Interviewer: The target is the flagellar protein FliT from Halomonas: MTSLNRGERTVTPIDVLRRYERLCELTRVMRTRAQERAWDELIDLQVHYVESVEKLAKSEKGLSFDIAQAERKVELLEEILENDLEVRQHLVERREVLDRQMQGTRNRQSLEQAYGASGRQRSPIHEL

The starting nanobody is: QVQLVESGGGLVQAGGSLRLSCAASGYTYTIFAIGWYRQAPGKERELVAGIRIIDGSTYYADSVKGRFTISRDNAKNTVYLQMNSLKPEDTAVYYCAADTFRNEDELYWGQGTQVTVSS

The predicted pose of the binder on its target:
Amino acid sequence: MTSLNRGERTVTPIDVLRRYERLCELTRVMRTRAQERAWDELIDLQVHYVESVEKLAKSEKGLSFDIAQAERKVELLEEILENDLEVRQHLVERREVLDRQMQGTRNRQSLEQAYGASGRQRSPIHEL
Amino acid sequence: QVQLVESGGGLVQAGGSLRLSCAASGYTYTIFAIGWYRQAPGKERELVAGIRIIDGSTYYADSVKGRFTISRDNAKNTVYLQMNSLKPEDTAVYYCAADTFRNEDELYWGQGTQVTVSS
């Protein structure tokens, strides 16, 4: 496995494909963490994912890929995007849960303010 | 940081066996692969065996195929190198290394463990 023998070298089309393979692996791990609801680890992984995408896009500028290399790149991109979509769906669901919890907190705080303990403020609307 | 701790090195007669262990801790969810490297005196460090975490696929250098076996336990934080039919040429410092997505193009290294095979 060439991934374990990486060192400082000039970037080639083969190196870029290895980086796409690595990025695909990262998205598989992110998908697993999302399925397991390991949110802190997922967020950490997502930061690295964004950084990796940016670095990869820069490193492939000006490179030419042969037909086999281009086909392999497409295969990897398809899986990366599929995994990214699933991860995003899990994150949307997580945000909706948090939003419901925050709405409940806001409602309790509004009620507590309306019925202030010392009677400093009173709202006449509470007679319903 | 990922931390790697090797154990299991020592002195062994030619034809004997040793089992090396590599225990990983810290940010282990970031590890793509774990490999064993070795460095004999005056030589460059070379990859001997590796295992990918996601699917368990393995790699072996030609010089060790059929004699060495890399594996991991079900807890996924420890990787083993079973070394059978050892030869004096296997004498080296053996290093565990982790390939992670937190450190592009560089590996996290263990401290190394000496393996000495006497004739």
């Amino acid at each position: 496995m060439t991934s374990l023998n990486r060192g400082e070298r000039t970037v080639t089309p083969i190196d870029v494909l290895r980086r796409y393979e690595r990025l695909c692996e990262l998205t598989r791990v992110m998908r697993t963490r999302a399925q397991e609801r390991a949110w802190d680890e997922l967020i950490d992984l997502q930061v690295h994912y964004v950084e990796s995408v940016e670095k990869l896009a820069k490193s492939e500028k000006g490179l030419s890929f042969d037909i086999a290399q281009a086909e392999r790149k497409v295969e990897l991109l398809e899986e990366i995007l599929e995994n990214d979509l699933e991860v995003r769906q899990h994150l949307v669901e997580r945000r909706e849960v948090l939003d419901r919890q925050m709405q409940g907190t806001r409602n309790r705080q509004s009620l507590e303010q309306a019925y202030g303990a010392s009677g400093r403020q009173r709202s006449p609307i509470h007679e319903l | 940081q990922v931390q790697l701790v090797e154990s299991g090195g020592g002195l062994v007669q030619a034809g004997g066996s040793l089992r090396l262990s590599c225990a990983a801790s810290g940010y282990t969810y970031t590890i793509f692969a774990i490999g064993w490297y070795r460095q004999a005196p005056g030589k460059e460090r070379e990859l001997v065996a590796g295992i990918r975490i996601i699917d368990g696929s393995t790699y072996y250098a030609d010089s060790v195929k059929g004699r060495f076996t890399i594996s991991r336990d079900n807890a996924k934080n420890t990787v083993y190198l079973q070394m059978n039919s050892l030869k004096p040429e296997d004498t080296a410092v053996y290093y565990c290394a982790a390939d992670t997505f937190r450190n592009e193009d560089e590996l996290y290294w263990g401290q190394g463990t000496q393996v000495t095979v006497s004739s």

Where do they meet?

Designer: On a helical surface that includes the target's Arg22, Glu25, Asp44 and His48. Numbering runs sequentially along each chain, not by an antibody scheme. All structures and substitution effects here are computed predictions, not measurements.

Interviewer: Would ordering the nanobody with Tyr27Leu, Ile34Trp, Phe101Met and Leu107Thr give me a better binder?

Designer: Phe101 in CDR3 rests against the target's Leu26 and His48, and Tyr27 in CDR1 grazes its Asp44; the others lack steady contacts. No, a far worse one is predicted. No reliable pose emerges, and the blame cannot be divided.

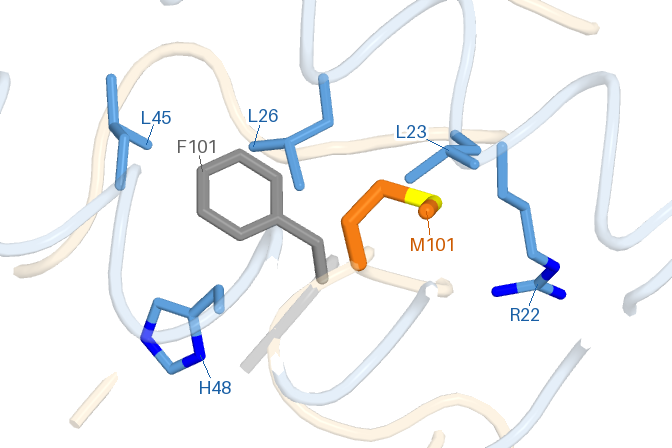
Phe101Met near target Leu26 and His48, with the old side chain gray, the new orange and target residues blue. Dashes in these pictures mark polar contacts in a single prediction; only those that persist from model to model count as bonds in the text.

Interviewer: Would Tyr29Asn with Thr100Tyr be worth keeping?

Designer: Tyr29 in CDR1 lies against target Glu41 and Leu45 and hydrogen-bonds to Asp44; Thr100 in CDR3 has a backbone hydrogen bond with target Arg22. No, predicted binding declines sharply. The complex becomes uncertain, perhaps through losing one ring or having to accommodate another.

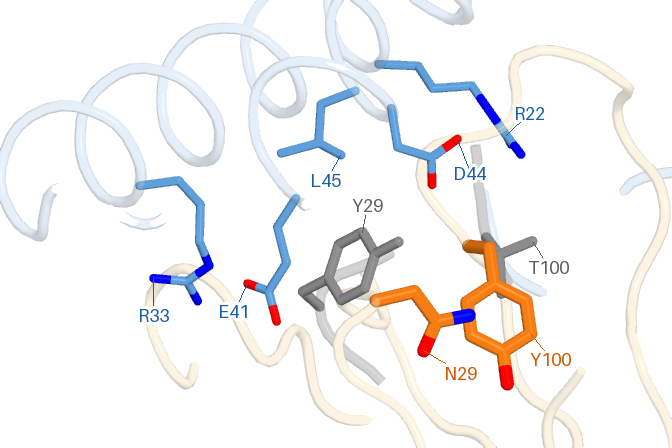
Tyr29Asn and Thr100Tyr, laid onto the earlier pose, with target Arg22, Glu41, Asp44 and Leu45.

Interviewer: With Phe32Tyr and Ile53Gly, which way would binding move?

Designer: Phe32 in CDR1 touches target Glu25; Ile53 in CDR2 has no steady partner. Strongly upward, by prediction, so this becomes the current lead. Tyr32 adds target Ser3 and Arg22, and binder Ile54 gains a backbone hydrogen bond with target Glu25, although salt bridges to target Glu25 and Arg19 disappear. The hydroxyl may suit this polar patch, or glycine may let CDR2 settle.

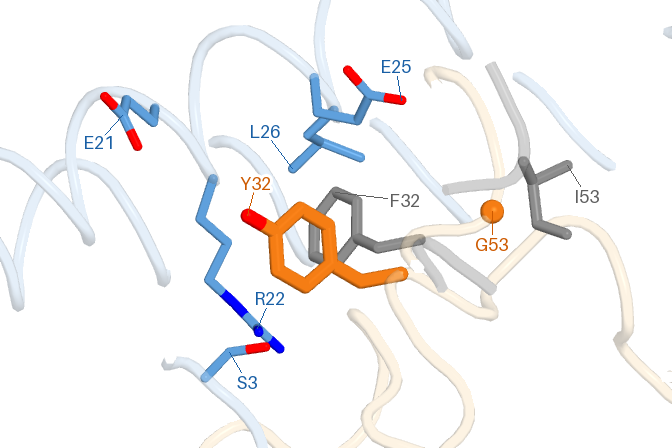
Phe32Tyr and Ile53Gly with target Ser3, Arg22 and Glu25.

Interviewer: Would adding Ala33Leu and Leu107Arg make a better binder?

Designer: Ala33 in CDR1 sits against target Leu4, which Leu107 in CDR3 brushes. No, the prediction is much worse. Neither replacement holds a contact, the pose shifts, and binder Asp99 loses its salt bridge to target Arg22. Bulk at 33 might displace the loops.

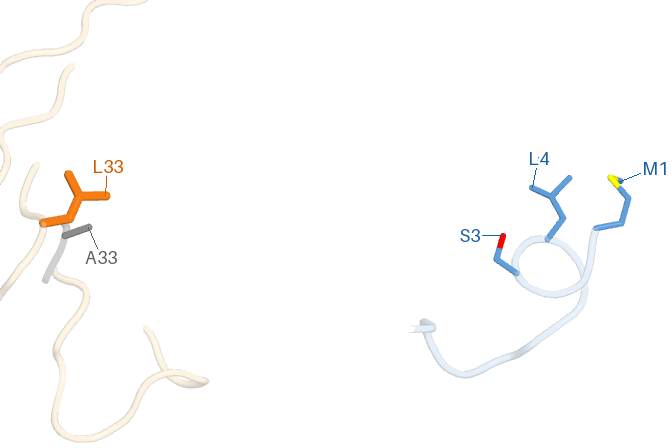
Ala33Leu with target Met1, Ser3 and Leu4.

Interviewer: If I adopt Tyr27Phe and Tyr29Leu, should they stay?

Designer: Tyr27 skims target Asp44, while Tyr29 hydrogen-bonds to it and contacts target Glu41 and Leu45. No, modelled binding falls steeply. There is no dependable pose, possibly because leucine cannot supply that hydrogen bond.

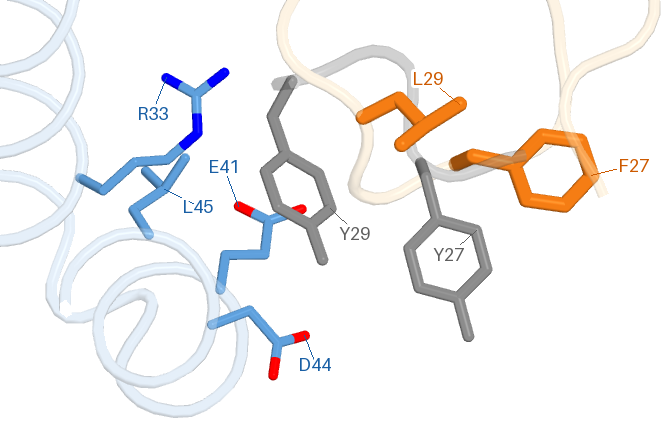
Tyr29Leu and Tyr27Phe with target Glu41, Asp44 and Leu45.

Interviewer: Where would Arg52Leu, Ile54Glu, Asp99Glu and Arg102Glu take binding?

Designer: Arg52, Asp99 and Arg102 form salt bridges with target Glu21, Arg22 and Asp44, respectively. Arg102 also touches target His48, and Ile54 target Glu25 and Arg28. Upward, the prediction says, and all four join the current lead. Glu54 adds a hydrogen bond to target Thr32, despite nearing the like-charged Glu25. Glu99 keeps its bridge, the other two bridges go, and binder Phe101 reaches target Val29. A more acidic binder may suit this arginine-rich helix, but no substitution is isolated.

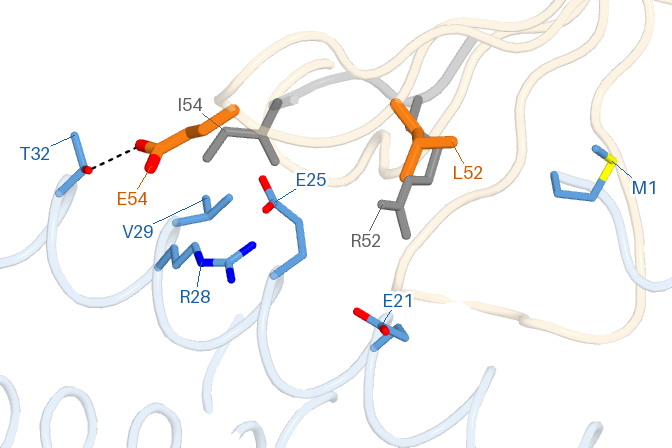
Ile54Glu and Arg52Leu with target Glu21, Glu25, Arg28 and Thr32.

Interviewer: Would ordering Thr100Ile improve on that?

Designer: Thr100 makes the backbone hydrogen bond with target Arg22. No, expect a worse binder. That bond survives, but binder Phe101 stops packing against Arg22, and binder Asp105 loses a salt bridge to target Lys55. Threonine may help shape CDR3.

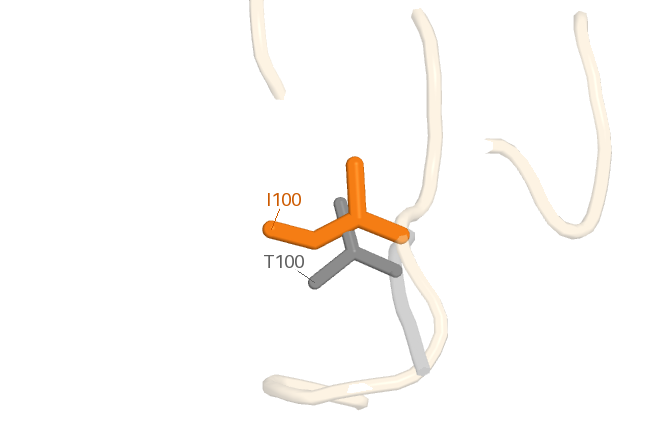
Thr100Ile, with no target residue close enough to draw.

Interviewer: Is Tyr29Thr worth adopting?

Designer: Tyr29 spans target Glu41, Asp44 and Leu45. No, predicted binding drops heavily. Threonine retains only Glu41 and the pose shifts, suggesting it is too short for this patch.

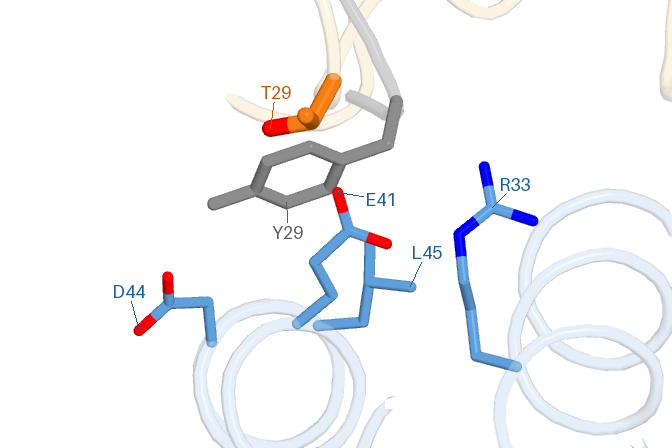
Tyr29Thr with target Glu41, Asp44 and Leu45.

Interviewer: Suppose the current lead acquires Gly53Thr and Glu99Lys. Which way does binding go?

Designer: Gly53 lightly touches target Glu25, and Glu99 pairs with target Arg22. Far downward, in the prediction. No convincing pose remains; lysine could repel Arg22, or threonine could crowd CDR2.

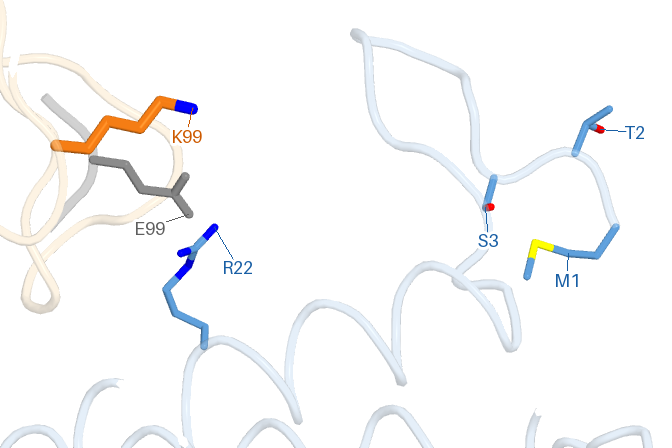
Glu99Lys with target Ser3 and Arg22.

Interviewer: Would Tyr32Asp give me a better binder?

Designer: Tyr32 leans on target Arg22 and Glu25. No, a far weaker one is expected, with no trustworthy placement. Aspartate removes the ring and probably puts negative charge beside Glu25.

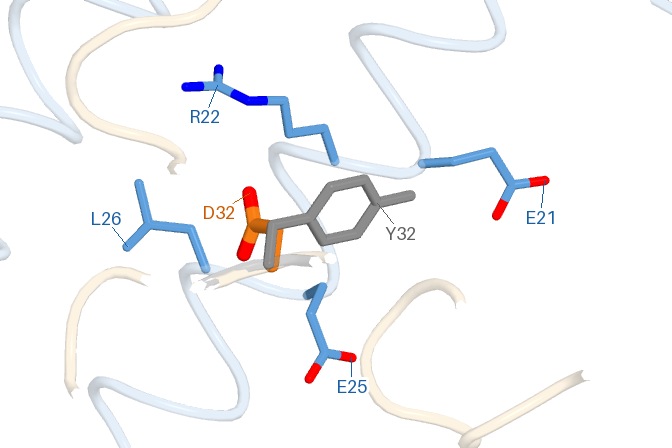
Tyr32Asp, laid onto the earlier pose, with target Arg22 and Glu25.

Interviewer: Would Tyr29Met earn its place?

Designer: Tyr29 covers target Glu41, Asp44 and Leu45, hydrogen-bonding to Asp44. No, computed binding declines greatly. Methionine touches all three but lacks the hydrogen bond, so reach alone seems insufficient.

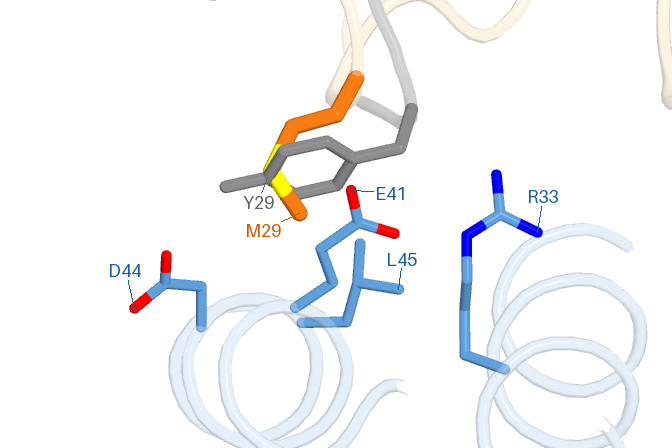
Tyr29Met with target Glu41, Asp44 and Leu45.

Interviewer: Which direction would Tyr32His send binding?

Designer: That replaces the ring against target Arg22 and Glu25. Sharply downward, as modelled. Histidine keeps both partners, so the contacts don't explain the loss.

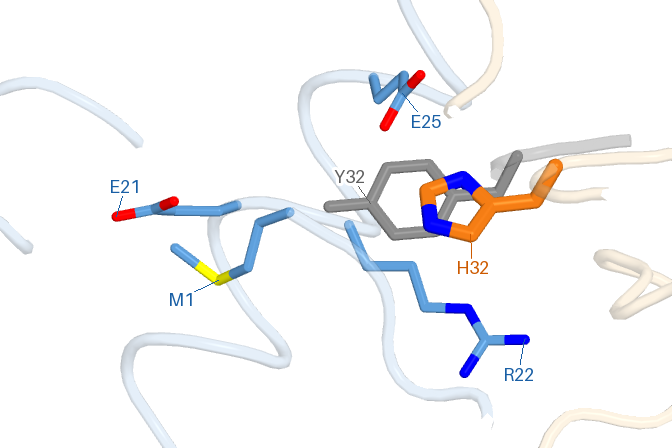
Tyr32His with target Glu21, Arg22 and Glu25.

Interviewer: Would I get a better binder by ordering Asp55Ser?

Designer: Asp55 in CDR2 has no stable contact. Yes, a better one is predicted, and it becomes the current lead. Ser55 hydrogen-bonds to target Glu25 through both backbone and side chain, and meets target Arg28. Binder Leu52 and Glu54 also close onto Glu25. Exchanging negative charge for a small hydroxyl plausibly lets the loop approach that glutamate.

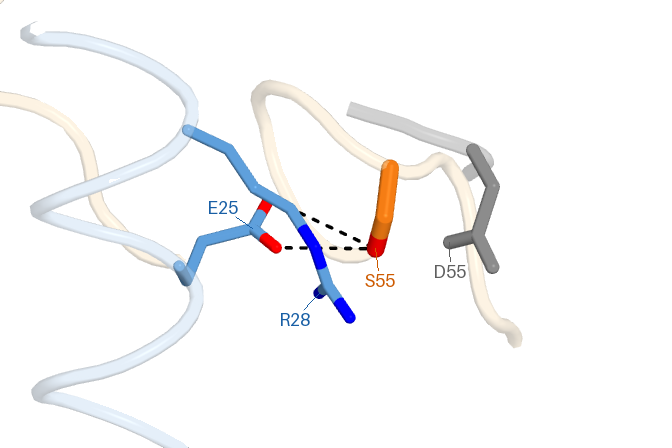
Asp55Ser with target Glu25 and Arg28.

Interviewer: Would Tyr29Leu, Gly53Ser, Thr100His and Glu102Pro be worth keeping together?

Designer: In order, the old residues meet the target's Asp44 patch, Glu25 (faintly), Arg22 and His48. No, predicted binding is much poorer. Leu29 loses Asp44, and both His100 and binder Phe101 lose backbone hydrogen bonds with Arg22. Those losses may matter most, since Ser53 and Pro102 preserve their contacts.

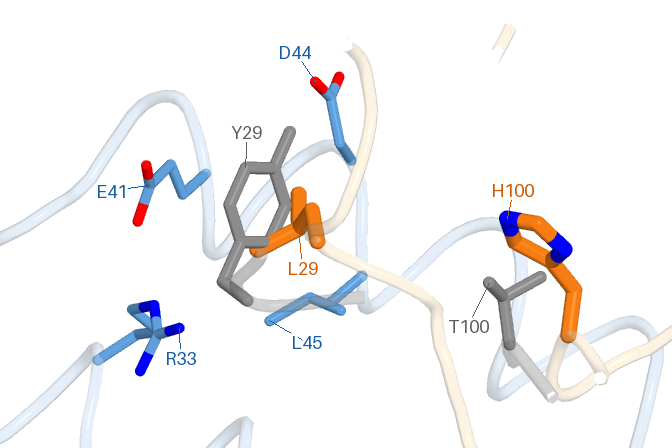
Tyr29Leu and Thr100His with target Glu41, Asp44 and Leu45.

Interviewer: How would binding move with Tyr32Lys, Glu54His, Ser55Lys and Asp105Glu?

Designer: Tyr32, Glu54 and Ser55 line the target helix from Arg22 to Thr32, and Asp105 pairs with target Lys55. Steeply downward, by prediction, leaving no credible pose. Two new lysines near the target's arginines may contribute.

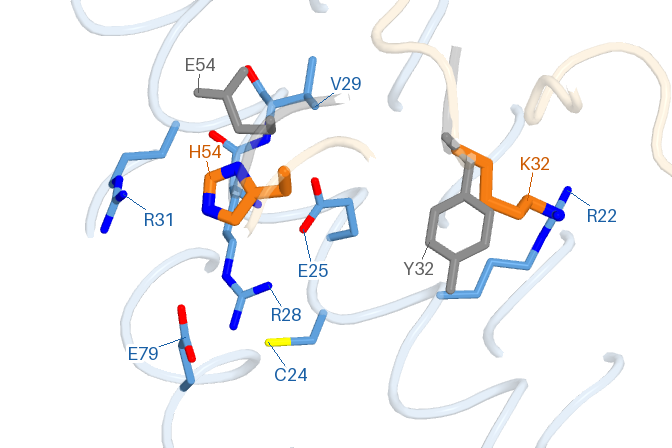
Glu54His and Tyr32Lys, laid onto the earlier pose, with target Arg22, Glu25 and Arg28.

Interviewer: Would a design with Asn103Asp bind better?

Designer: Asn103 in CDR3 only brushes target Arg22. No, it is predicted to be about equivalent, so the current lead stands. Aspartate's contact is just as faint, with no salt bridge.

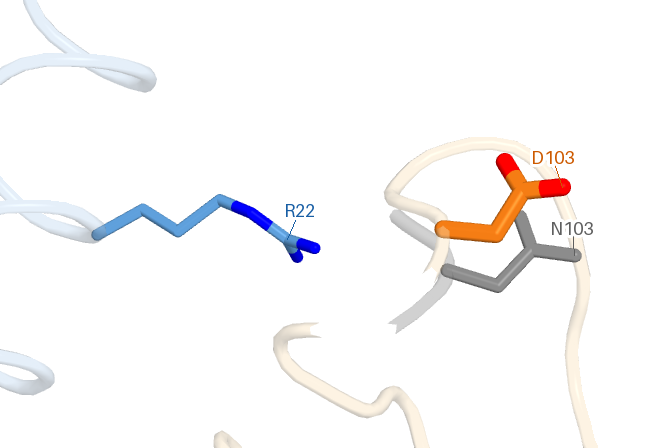
Asn103Asp with target Arg22.

Interviewer: Are Glu54Gln and Glu102Ser worth adopting?

Designer: Glu54 engages target Glu25, Arg28, Val29 and Thr32; Glu102 touches target His48. No, expected binding declines. Apart from reduced packing against Glu25, the contacts persist and explain little. Losing two negative charges might weaken attraction to the site's basic residues.

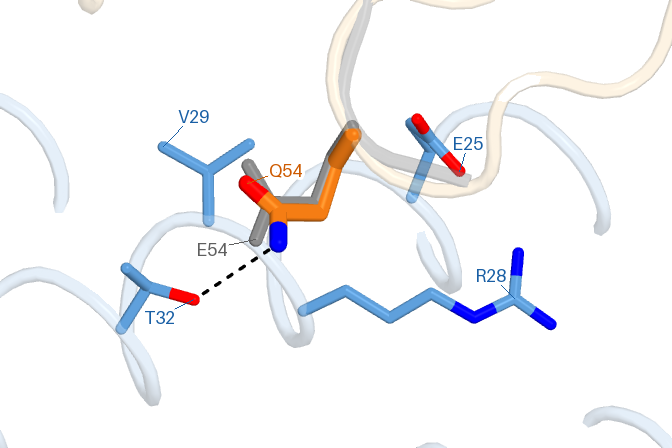
Glu54Gln with target Glu25, Arg28, Val29 and Thr32.

Interviewer: If the current lead gains Ser57Asn and Asn103Asp, where does binding go?

Designer: Ser57 in CDR2 has no regular partner, and Asn103 grazes target Arg22. Probably nowhere; the prediction stays about flat, and neither is kept. Their contacts are unchanged, suggesting both positions are peripheral.

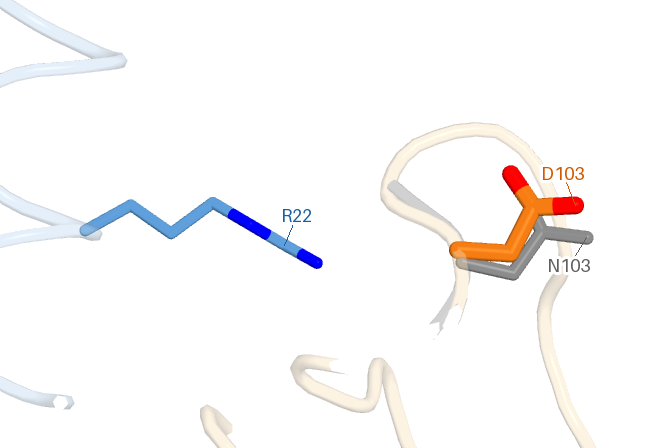
Asn103Asp beside target Arg22.

Interviewer: Which design comes out best overall?

Designer: The one carrying Phe32Tyr, Arg52Leu, Ile53Gly, Ile54Glu, Asp55Ser, Asp99Glu and Arg102Glu. Its interface is confidently modelled, and it is predicted to bind far better than the start: QVQLVESGGGLVQAGGSLRLSCAASGYTYTIYAIGWYRQAPGKERELVAGILGESGSTYYADSVKGRFTISRDNAKNTVYLQMNSLKPEDTAVYYCAAETFENEDELYWGQGTQVTVSS

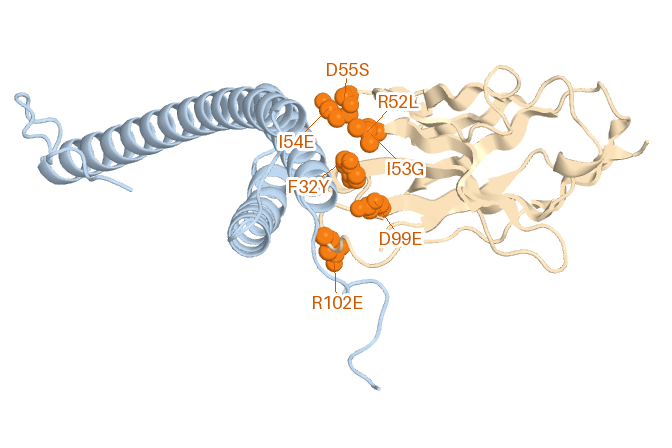
The final complex, with the target pale blue, the binder pale orange and side chains changed from the start as orange spheres.

Interviewer: So what does this target want from a binder?

Designer: The predictions favor two CDR1 tyrosines: Tyr29, which spans target Glu41 and Leu45 while hydrogen-bonding to Asp44, and Tyr32, against target Arg22 and Glu25. Even replacements touching the same residues fare much worse.

In CDR2, they favor a small, neutral hydrogen-bond donor at 55, facing target Glu25. Leu52, Gly53 and Glu54 accompany it, though each arrives with other substitutions and its own contribution is uncertain.

In CDR3, they favor keeping Thr100 and Phe101, both with backbone hydrogen bonds to target Arg22, and the phenylalanine ring against target Leu26 and Val29. Around them, the binder's acidic Glu99, Glu104 and Asp105 meet the basic cluster of target Arg19, Arg22 and Lys55.

They argue against replacing either tyrosine or putting isoleucine at 100. Less certainly, because the evidence comes from combined substitutions, they also discourage bulk at binder position 33 and lysines facing the target's arginines.